Substitutions in an antibody Fv directed at a DUF1450 domain-containing protein

A surface that mixes lysines and glutamates with exposed aliphatic side chains poses a double problem: a binder must cover the nonpolar atoms while accommodating charges of both signs. The site studied here, on a DUF1450 domain-containing protein from Mycoplasmatota, presented this mixture across a helix, a loop and a strand. All structures and binding effects described were computed, and none was measured.

Target sequence: MNEFKVCDICDAVNSESLIKRLKEIDVEAKIVVGCQGFCGIGATKPFVIVNGIPAIADTENEVIEKVKEMLNK

Starting Fv: VH: QVQLVQSGAEVKKPGSSVKVSCKASGGSSRIIVISWVRQAPGQGLEWMGRIIITKGKANYAQKFQGRVTITADESTSTAYMELSSLRSEDTAVYYCASFDIEKGIRVDIFSIWGQGTMVTVSS VL: DIQMTQSPSSLSASVGDRVTITCRASQGIENDAAWYQQKPGKAPKLLIYDTSTLQTGVPSRFSGSGSGTDFTFTISSLQPEDIATYYCQQAYRPPATFGGGTKVEIK

Modelled complex:
């Protein structure tokens, strides 16, 4: 079972959009929403924590592509 | 908003089958899983299975494996639950249920419910 | 399968009373507990998910707590419209399973 940790307070993260797209990848995944301790990075870059490993990029699309690669999708 | 609308009540004989429909409307692109939960009169809630509409993948509770078939027609945003070899113990209200994928809700927690379909099995 | 043992099966309380309902899972379910309200003739309504997160539009008098195997649902001040049956649920592992329900009445 995959776990995605999503920040809902970071300026560079659109949590609703990210959550929807993560569910489209794996609807069975557990999503943990809240402050993830990445406020410095999340002020300027979108990210998600995938099974404990950060996926960080300049755009949400790139983050999603990293997530797919990390899950072999 | 997003609604799940089910087909009407049915009265069935033992040994027959029933097929209940569940249509998602009012924002159906945010519904990618339809689950089925039943409730016998005066009893609690029992999860039967679910379908991931976008993948056509169904999962069933072991209790119903072999008797239940869950399918979907993505073009109409409609899921179907068919229960075969009906017995009097299958008399229940059958609900379809889902969640809005924009929320971080687990797949088997249900924020959206159909109105329920009463299925009565009697001789 | 994970069993959810809910207690009590029924209770009667006065308006304004604090009401507490418990569920115990037969094995650890992390925080994957939910609570539903059901009124006669109606579908269940989600009140709480992830143990303590209130669903949108749910009054703040409803709350949940717990972790692992022991979960508690509380109505801080019972209102007449809270007459219903309440169910806990685990969503940790399929098949999703529900507690036996608690019928709450006003005396």
């Amino acid at each position: 079972m995959n776990e995605f940790k999503v920040c809902d307070i970071c300026d560079a993260v659109n949590s609703e959009s990210l959550i929807k797209r993560l569910k489209e990848i794996d609807v069975e995944a557990k999503i943990v929403v809240g402050c993830q301790g990445f406020c410095g990075i999340g002020a300027t870059k979108p990210f998600v924590i995938v099974n404990g490993i950060p996926a960080i990029a300049d755009t949400e699309n790139e983050v999603i592509e990293k997530v797919k690669e990390m899950l072999n999708k | 908003q997003v609604q799940l609308v089910q087909s009407g009540a049915e009265v069935k004989k033992p040994g027959s089958s029933v097929k209940v429909s569940c249509k998602a409307s009012g924002g159906s692109s945010r519904i990618i899983v339809i689950s089925w939960v039943r409730q016998a009169p005066g009893q609690g809630l029992e999860w039967m299975g679910r379908i991931i509409i976008t993948k056509g993948k169904a999962n069933y509770a072991q209790k119903f494996q072999g008797r239940v078939t869950i399918t979907a027609d993505e073009s109409t945003s409609t899921a179907y639950m068919e229960l075969s070899s009906l017995r009097s113990e299958d008399t229940a209200v059958y609900y379809c249920a889902s969640f809005d994928i924009e929320k971080g809700i687990r797949v088997d927690i249900f924020s959206i419910w159909g109105q329920g379909t009463m299925v009565t099995v009697s001789s | 399968d994970i069993q959810m043992t809910q207690s009590p099966s029924s209770l009667s309380a006065s308006v304004g009373d604090r009401v507490t309902i418990t569920c115990r899972a037969s094995q650890g379910i992390e925080n994957d507990a939910a609570w539903y309200q059901q009124k006669p003739g109606k579908a269940p309504k989600l009140l709480i998910y992830d143990t303590s997160t209130l669903q949108t539009g749910v009054p703040s008098r409803f709350s949940g707590s717990g972790s692992g195997t022991d979960f508690t649902f509380t109505i801080s001040s019972l209102q007449p419209e809270d007459i219903a049956t309440y169910y806990c649920q685990q969503a940790y592992r399929p098949p999703a399973t529900f507690g036996g329900g608690t019928k709450v009445e006003i005396k």

Residues are numbered sequentially along each chain, not by an antibody convention. Each trial was compared with the reference, meaning the best design up to that point.

Trial 1 made light-chain E30R, replacing a CDR-L1 glutamate that formed a salt bridge with target Lys30. When it was introduced into the reference, predicted binding was weakened. Arg30 held no steady target contact, although light-chain Asp50 gained a salt bridge to Lys30. Added positive charge near that lysine was probably unfavorable.

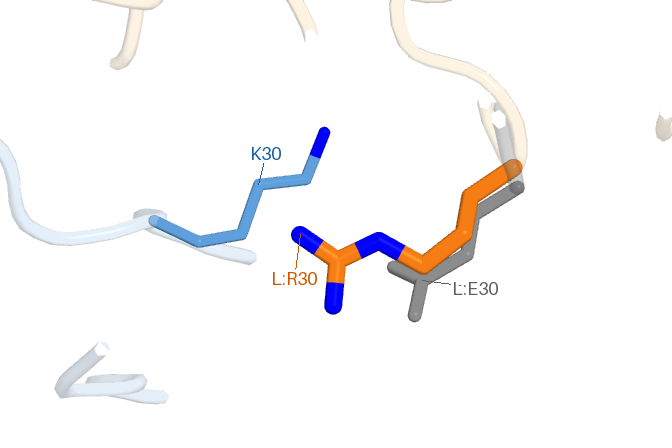
Light-chain E30R is shown with target Lys30, with the old side chain gray, the new one orange and the target blue. The close-ups each come from a single predicted structure, whose polar contacts are dashed; the text goes by what most predictions agree on, which may be fewer bonds.

Trial 2 made light-chain D32L at an aspartate that also paired with target Lys30. This variant was expected to bind far more weakly than the reference. It could not be placed reliably on the target, plausibly because leucine, though similar in size, cannot compensate the lysine's charge.

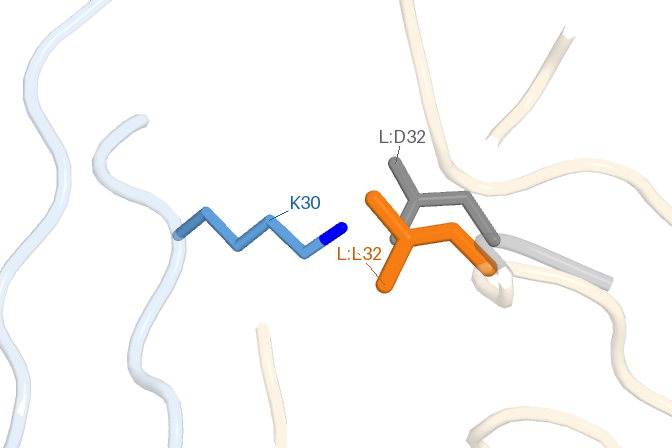
Light-chain D32L is shown with target Lys30, overlaid on the earlier design's pose.

Trial 3 combined heavy-chain E102Y + I109V with light-chain E30D. In CDR-H3, Glu102 lay against target Lys20 and near the like charge of Glu16, while Ile109 had no steady contact; light-chain Glu30 paired with target Lys30. Predicted binding improved, and all three substitutions entered the reference. Tyr102 rested against target Glu16 and Lys20, heavy-chain Ile32 gained contact with target Lys23, and neither Val109 nor Asp30 engaged the target steadily. Exchanging repulsion for aromatic packing was a likely contributor, though this trial did not isolate it.

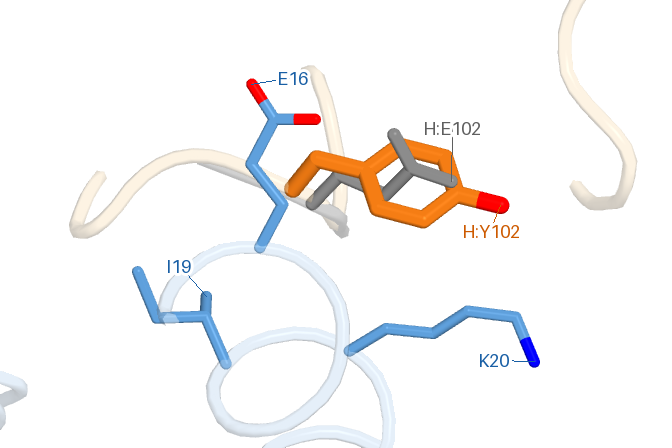
Heavy-chain E102Y is shown with target Glu16, Ile19 and Lys20.

Trial 4 combined heavy-chain D100E + R106K with light-chain N31Q. Asp100 grazed target Lys23, Arg106 lay against target Lys30 despite their shared charge, and Asn31 hydrogen-bonded to that same lysine. Following these substitutions, the Fv was predicted to bind far less tightly. No dependable model of the complex emerged. Every charge was conserved, which suggested that side-chain length or shape mattered at one or more of these positions.

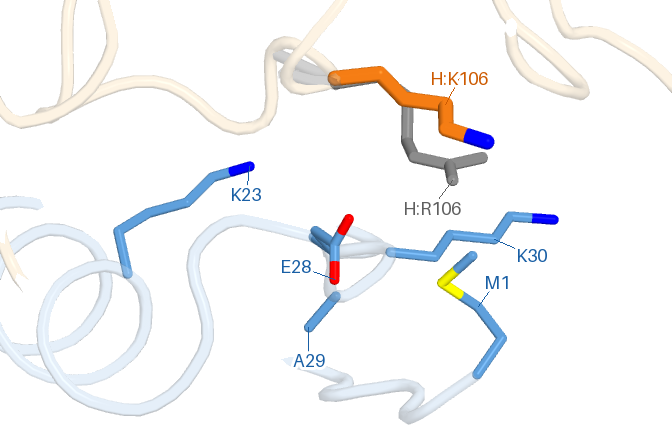
Heavy-chain R106K is shown with target Met1, Glu28 and Lys30.

Trial 5 made heavy-chain V33Y at a CDR-H1 valine in contact with target Val27. Introducing it greatly lowered the computed affinity. The binding geometry became uncertain, perhaps because the aromatic ring was too large for the space beside Val27.

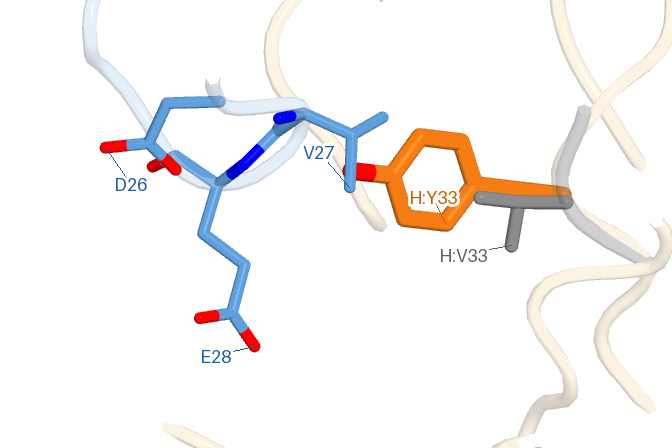
Heavy-chain V33Y is shown with target Asp26, Val27 and Glu28, overlaid on the earlier design's pose.

Trial 6 made heavy-chain I32L at a CDR-H1 isoleucine that touched target Lys23 and Val27. For this substitution, predicted binding was higher, and it was carried into the reference. Leu32 kept both contacts and also reached target Glu24. Moving the branch point one carbon outward apparently fitted the nonpolar side chain better to the end of the helix.

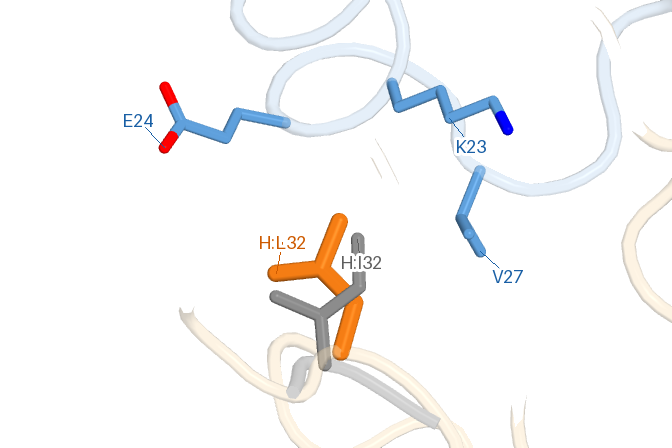
Heavy-chain I32L is shown with target Lys23, Glu24 and Val27.

Trial 7 made heavy-chain Y102E, reverting the tyrosine that lay against target Glu16 and Lys20. When it was introduced, modelled binding was greatly weakened. Glu102 still touched Lys20 but again placed a negative charge near Glu16. Heavy-chain Lys103 lost its backbone hydrogen bond to target Lys23, which heavy-chain Ile101 now contacted. This isolated the advantage of tyrosine over glutamate, with repulsion a likely part of the difference.

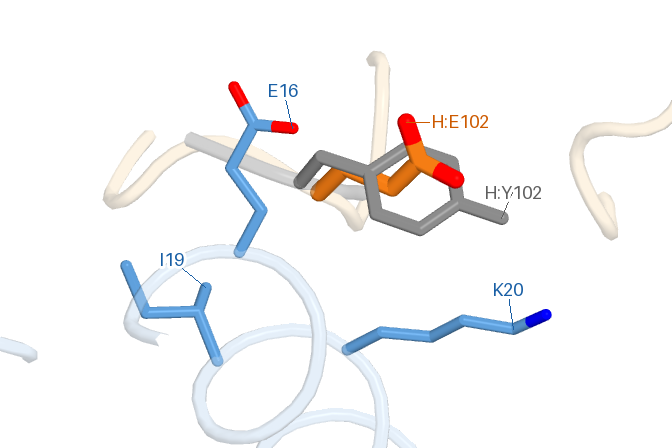
Heavy-chain Y102E is shown with target Glu16, Ile19 and Lys20.

Trial 8 made heavy-chain V107G at a CDR-H3 valine resting on target Val27 and Glu28. Binding was expected to be much weaker than that of the reference. The variant had no well-defined bound arrangement. Glycine presumably removed nonpolar cover from the target loop and may also have loosened CDR-H3.

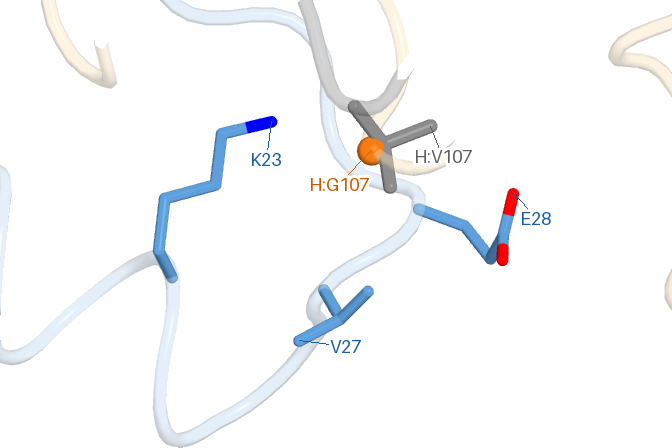
Heavy-chain V107G is shown with target Lys23, Val27 and Glu28.

Trial 9 combined heavy-chain Y102E + V107I with light-chain D30R. Tyr102 contacted target Glu16 and Lys20, Val107 contacted target Val27 and Glu28, and Asp30 brushed target Lys30. Predicted binding suffered. Glu102 sat against the like-charged Glu16, Ile107 kept the valine's contacts, and Arg30 grazed target Met1. Light-chain Asp50 paired with target Lys30, while heavy-chain Lys55 approached target Lys73. The loss was milder than for Y102E alone, suggesting some compensation that could not be assigned to either accompanying substitution.

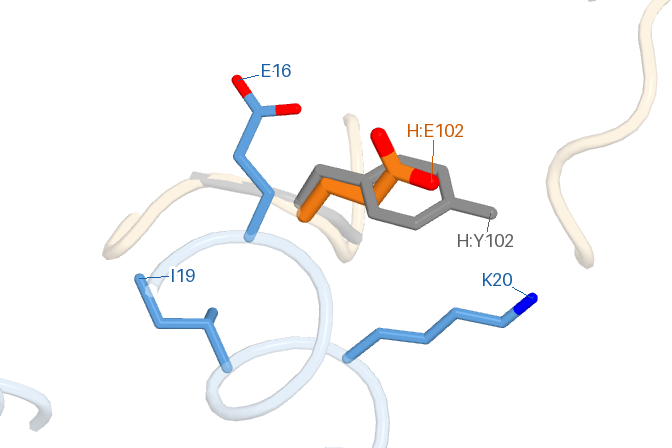
Heavy-chain Y102E is shown beside target Glu16, Ile19 and Lys20.

Trial 10 made heavy-chain Y102L at the tyrosine spanning target Glu16 and Lys20. Following this change, the Fv was predicted to bind much less tightly. Leu102 touched only Lys20, and heavy-chain Lys103 lost both its salt bridge to target Glu16 and its backbone hydrogen bond to target Lys23. New packing by heavy-chain Ile101 and Arg106 did not compensate. Neutrality alone thus seemed insufficient, and the tyrosine ring may also have helped position its neighbor.

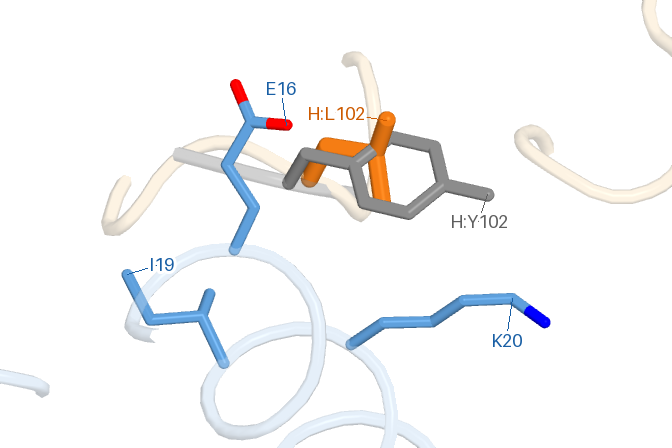
Heavy-chain Y102L is shown with target Glu16, Ile19 and Lys20.

Trial 11 made heavy-chain R50Y + D100Y + K103R. Arg50 in CDR-H2 formed a salt bridge with target Glu28, Asp100 grazed target Lys23, and Lys103 bonded to target Glu16 and Lys23. Introducing the set sharply lowered the predicted affinity, and the complex could not be modelled with confidence. Loss of the charge facing Glu28 and added bulk were both possible causes, which the trial did not separate.

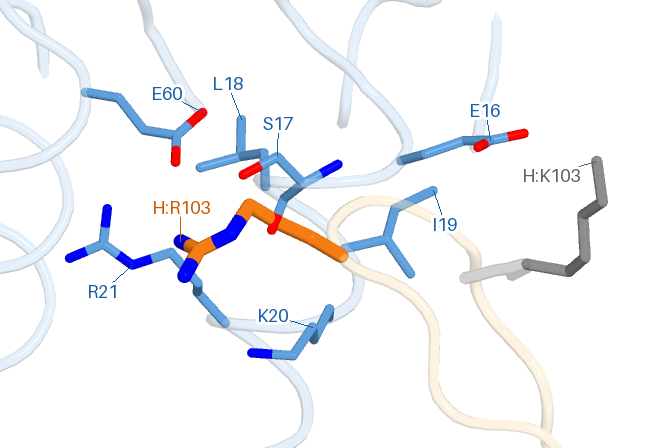
Heavy-chain K103R is shown with target Glu16 through Arg21 and Glu60, overlaid on the earlier design's pose.

Trial 12 made heavy-chain I101L at an isoleucine lying against target Lys20. For this substitution, computed binding was lower. Leu101 kept that contact and added a hydrogen bond between its backbone and that of Lys20, so the contacts did not explain the decline.

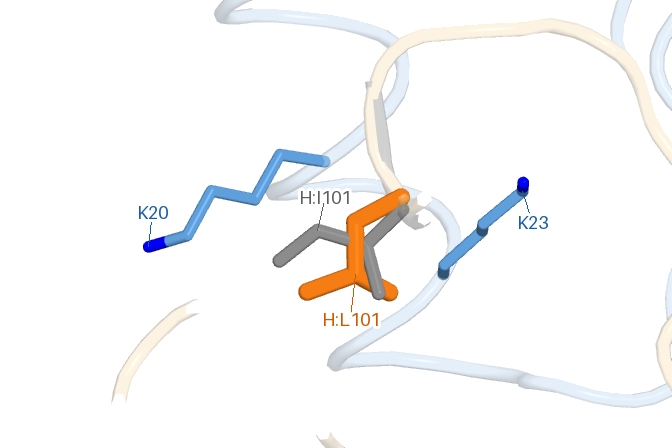
Heavy-chain I101L is shown with target Lys20 and Lys23.

Trial 13 made heavy-chain F99L + I101P + I105F. Phe99 covered target Lys23 and Val27, Ile101 touched target Lys20, and Ile105 made a backbone hydrogen bond to Lys23. When these substitutions were introduced, predicted binding was greatly weakened. All three new residues made only glancing contact, and heavy-chain Lys103 lost its salt bridge to target Glu16. CDR-H3 appeared to sit less closely on the helix, though no single substitution could be blamed.

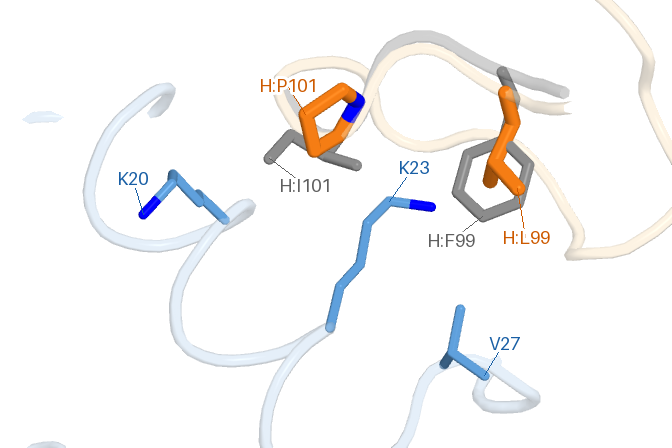
Heavy-chain F99L + I101P are shown with target Lys20, Lys23 and Val27.

Trial 14 made heavy-chain G104S + R106T + V107S. Gly104 lightly touched target Ile19, Lys23, Ile31 and Val33, Arg106 lay along target Lys30, and Val107 covered target Val27 and Glu28. The variant was expected to bind far more weakly than the reference, and its placement was unreliable. Crowding at the former glycine or lost packing at the other two positions could have been responsible.

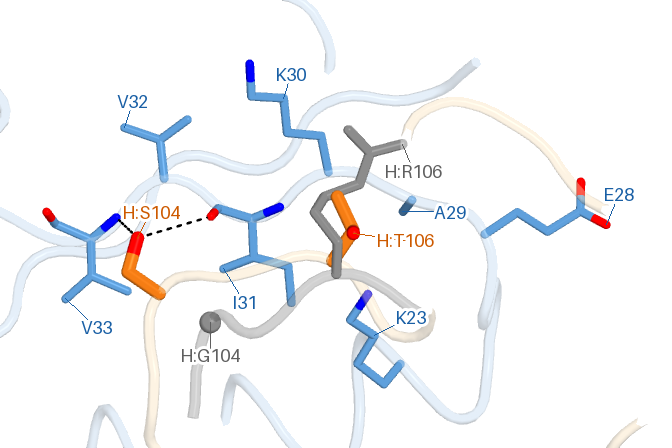
Heavy-chain G104S + R106T are shown with target Lys23 and Glu28 through Val33.

Trial 15 made heavy-chain V33L at the valine adjoining target Val27. Predicted binding suffered severely, and no trustworthy bound structure was obtained. Together with the tyrosine result, this suggested a tight space in which even one extra carbon, or a shifted branch, fitted poorly.

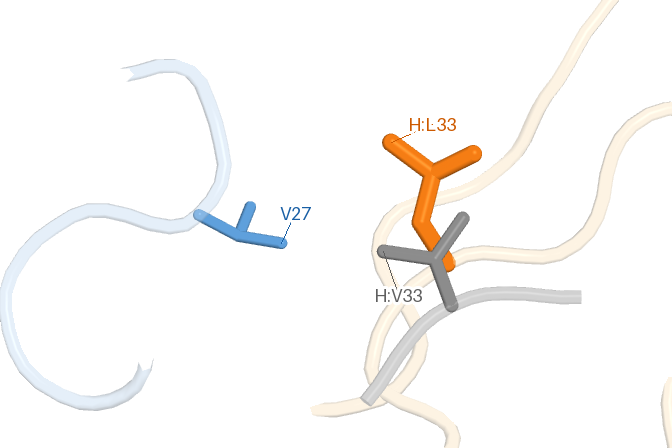
Heavy-chain V33L is shown with target Val27.

Trial 16 made heavy-chain L32Q at the leucine contacting target Lys23, Glu24 and Val27. Following this change, the Fv was modelled as binding far less tightly. Gln32 retained only the Val27 contact, and heavy-chain Lys103 lost its backbone hydrogen bond to target Lys23. A polar amide probably suited this patch less well than either leucine or isoleucine.

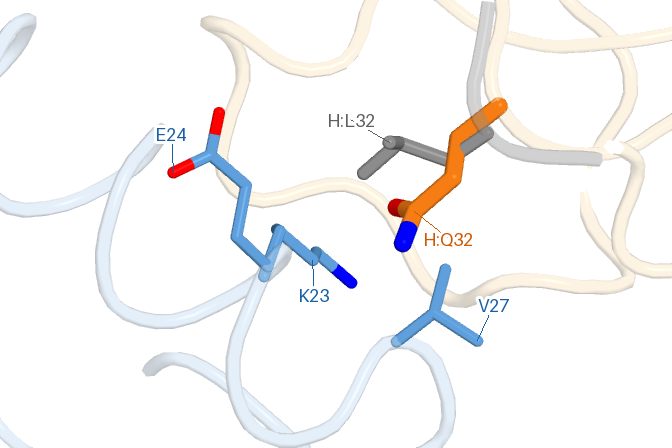
Heavy-chain L32Q is shown with target Lys23, Glu24 and Val27.

Trial 17 made heavy-chain V107P at the valine covering target Val27 and Glu28. Introducing it greatly lowered the predicted affinity. Pro107 touched only Val27, which heavy-chain Leu32 no longer reached, and heavy-chain Arg106 left target Lys30 to hydrogen-bond with the Glu28 backbone. Proline's constrained backbone may have reshaped the loop and disturbed neighboring contacts.

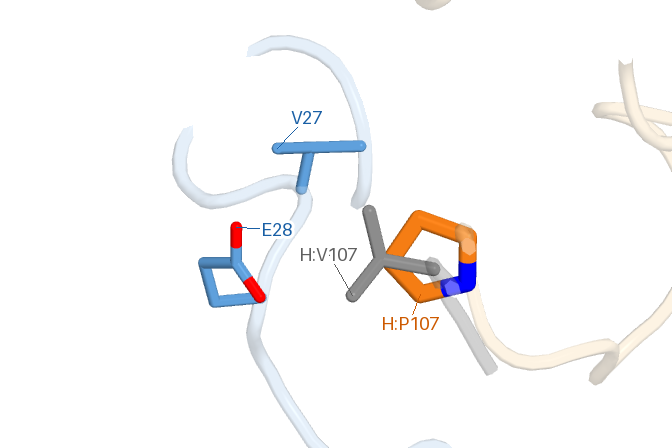
Heavy-chain V107P is shown with target Val27 and Glu28.

The best design overall came from trial 6 and carried heavy-chain I32L + E102Y + I109V with light-chain E30D. It was predicted to bind far better than the starting Fv, and its interface was modelled with confidence.

Final Fv: VH: QVQLVQSGAEVKKPGSSVKVSCKASGGSSRILVISWVRQAPGQGLEWMGRIIITKGKANYAQKFQGRVTITADESTSTAYMELSSLRSEDTAVYYCASFDIYKGIRVDVFSIWGQGTMVTVSS VL: DIQMTQSPSSLSASVGDRVTITCRASQGIDNDAAWYQQKPGKAPKLLIYDTSTLQTGVPSRFSGSGSGTDFTFTISSLQPEDIATYYCQQAYRPPATFGGGTKVEIK

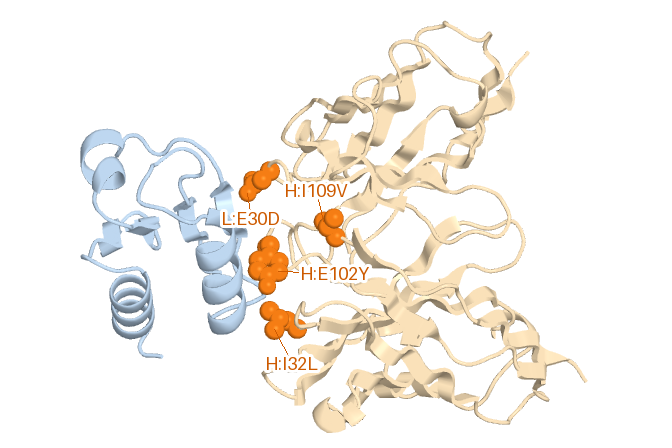
The whole final complex is shown with the target pale blue, the binder pale orange and side chains that differ from the start as orange spheres.

The predictions favored a close nonpolar fit around target Val27, supplied by heavy-chain Leu32, Val33, Ile52, Phe99 and Val107. Single substitutions supported leucine at position 32, a compact valine at 33 and a branched aliphatic residue at 107. Along the target helix, they favored heavy-chain Ile101 against Lys20 and the neutral aromatic Tyr102 across Glu16 and Lys20, while the CDR-H3 backbone hydrogen-bonded to Lys23.

Complementary polar groups completed the interface: light-chain Asp32 and Asn31 at target Lys30, heavy-chain Arg50 at target Glu28, and heavy-chain Lys103 at target Glu16, although only Asp32 was tested alone. The predictions disfavored arginine at light-chain position 30 and loss of the acid at light-chain position 32. In the heavy chain, they argued against a polar amide at 32, extra bulk at 33, leucine at 101, glutamate or leucine at 102, and glycine or proline at 107.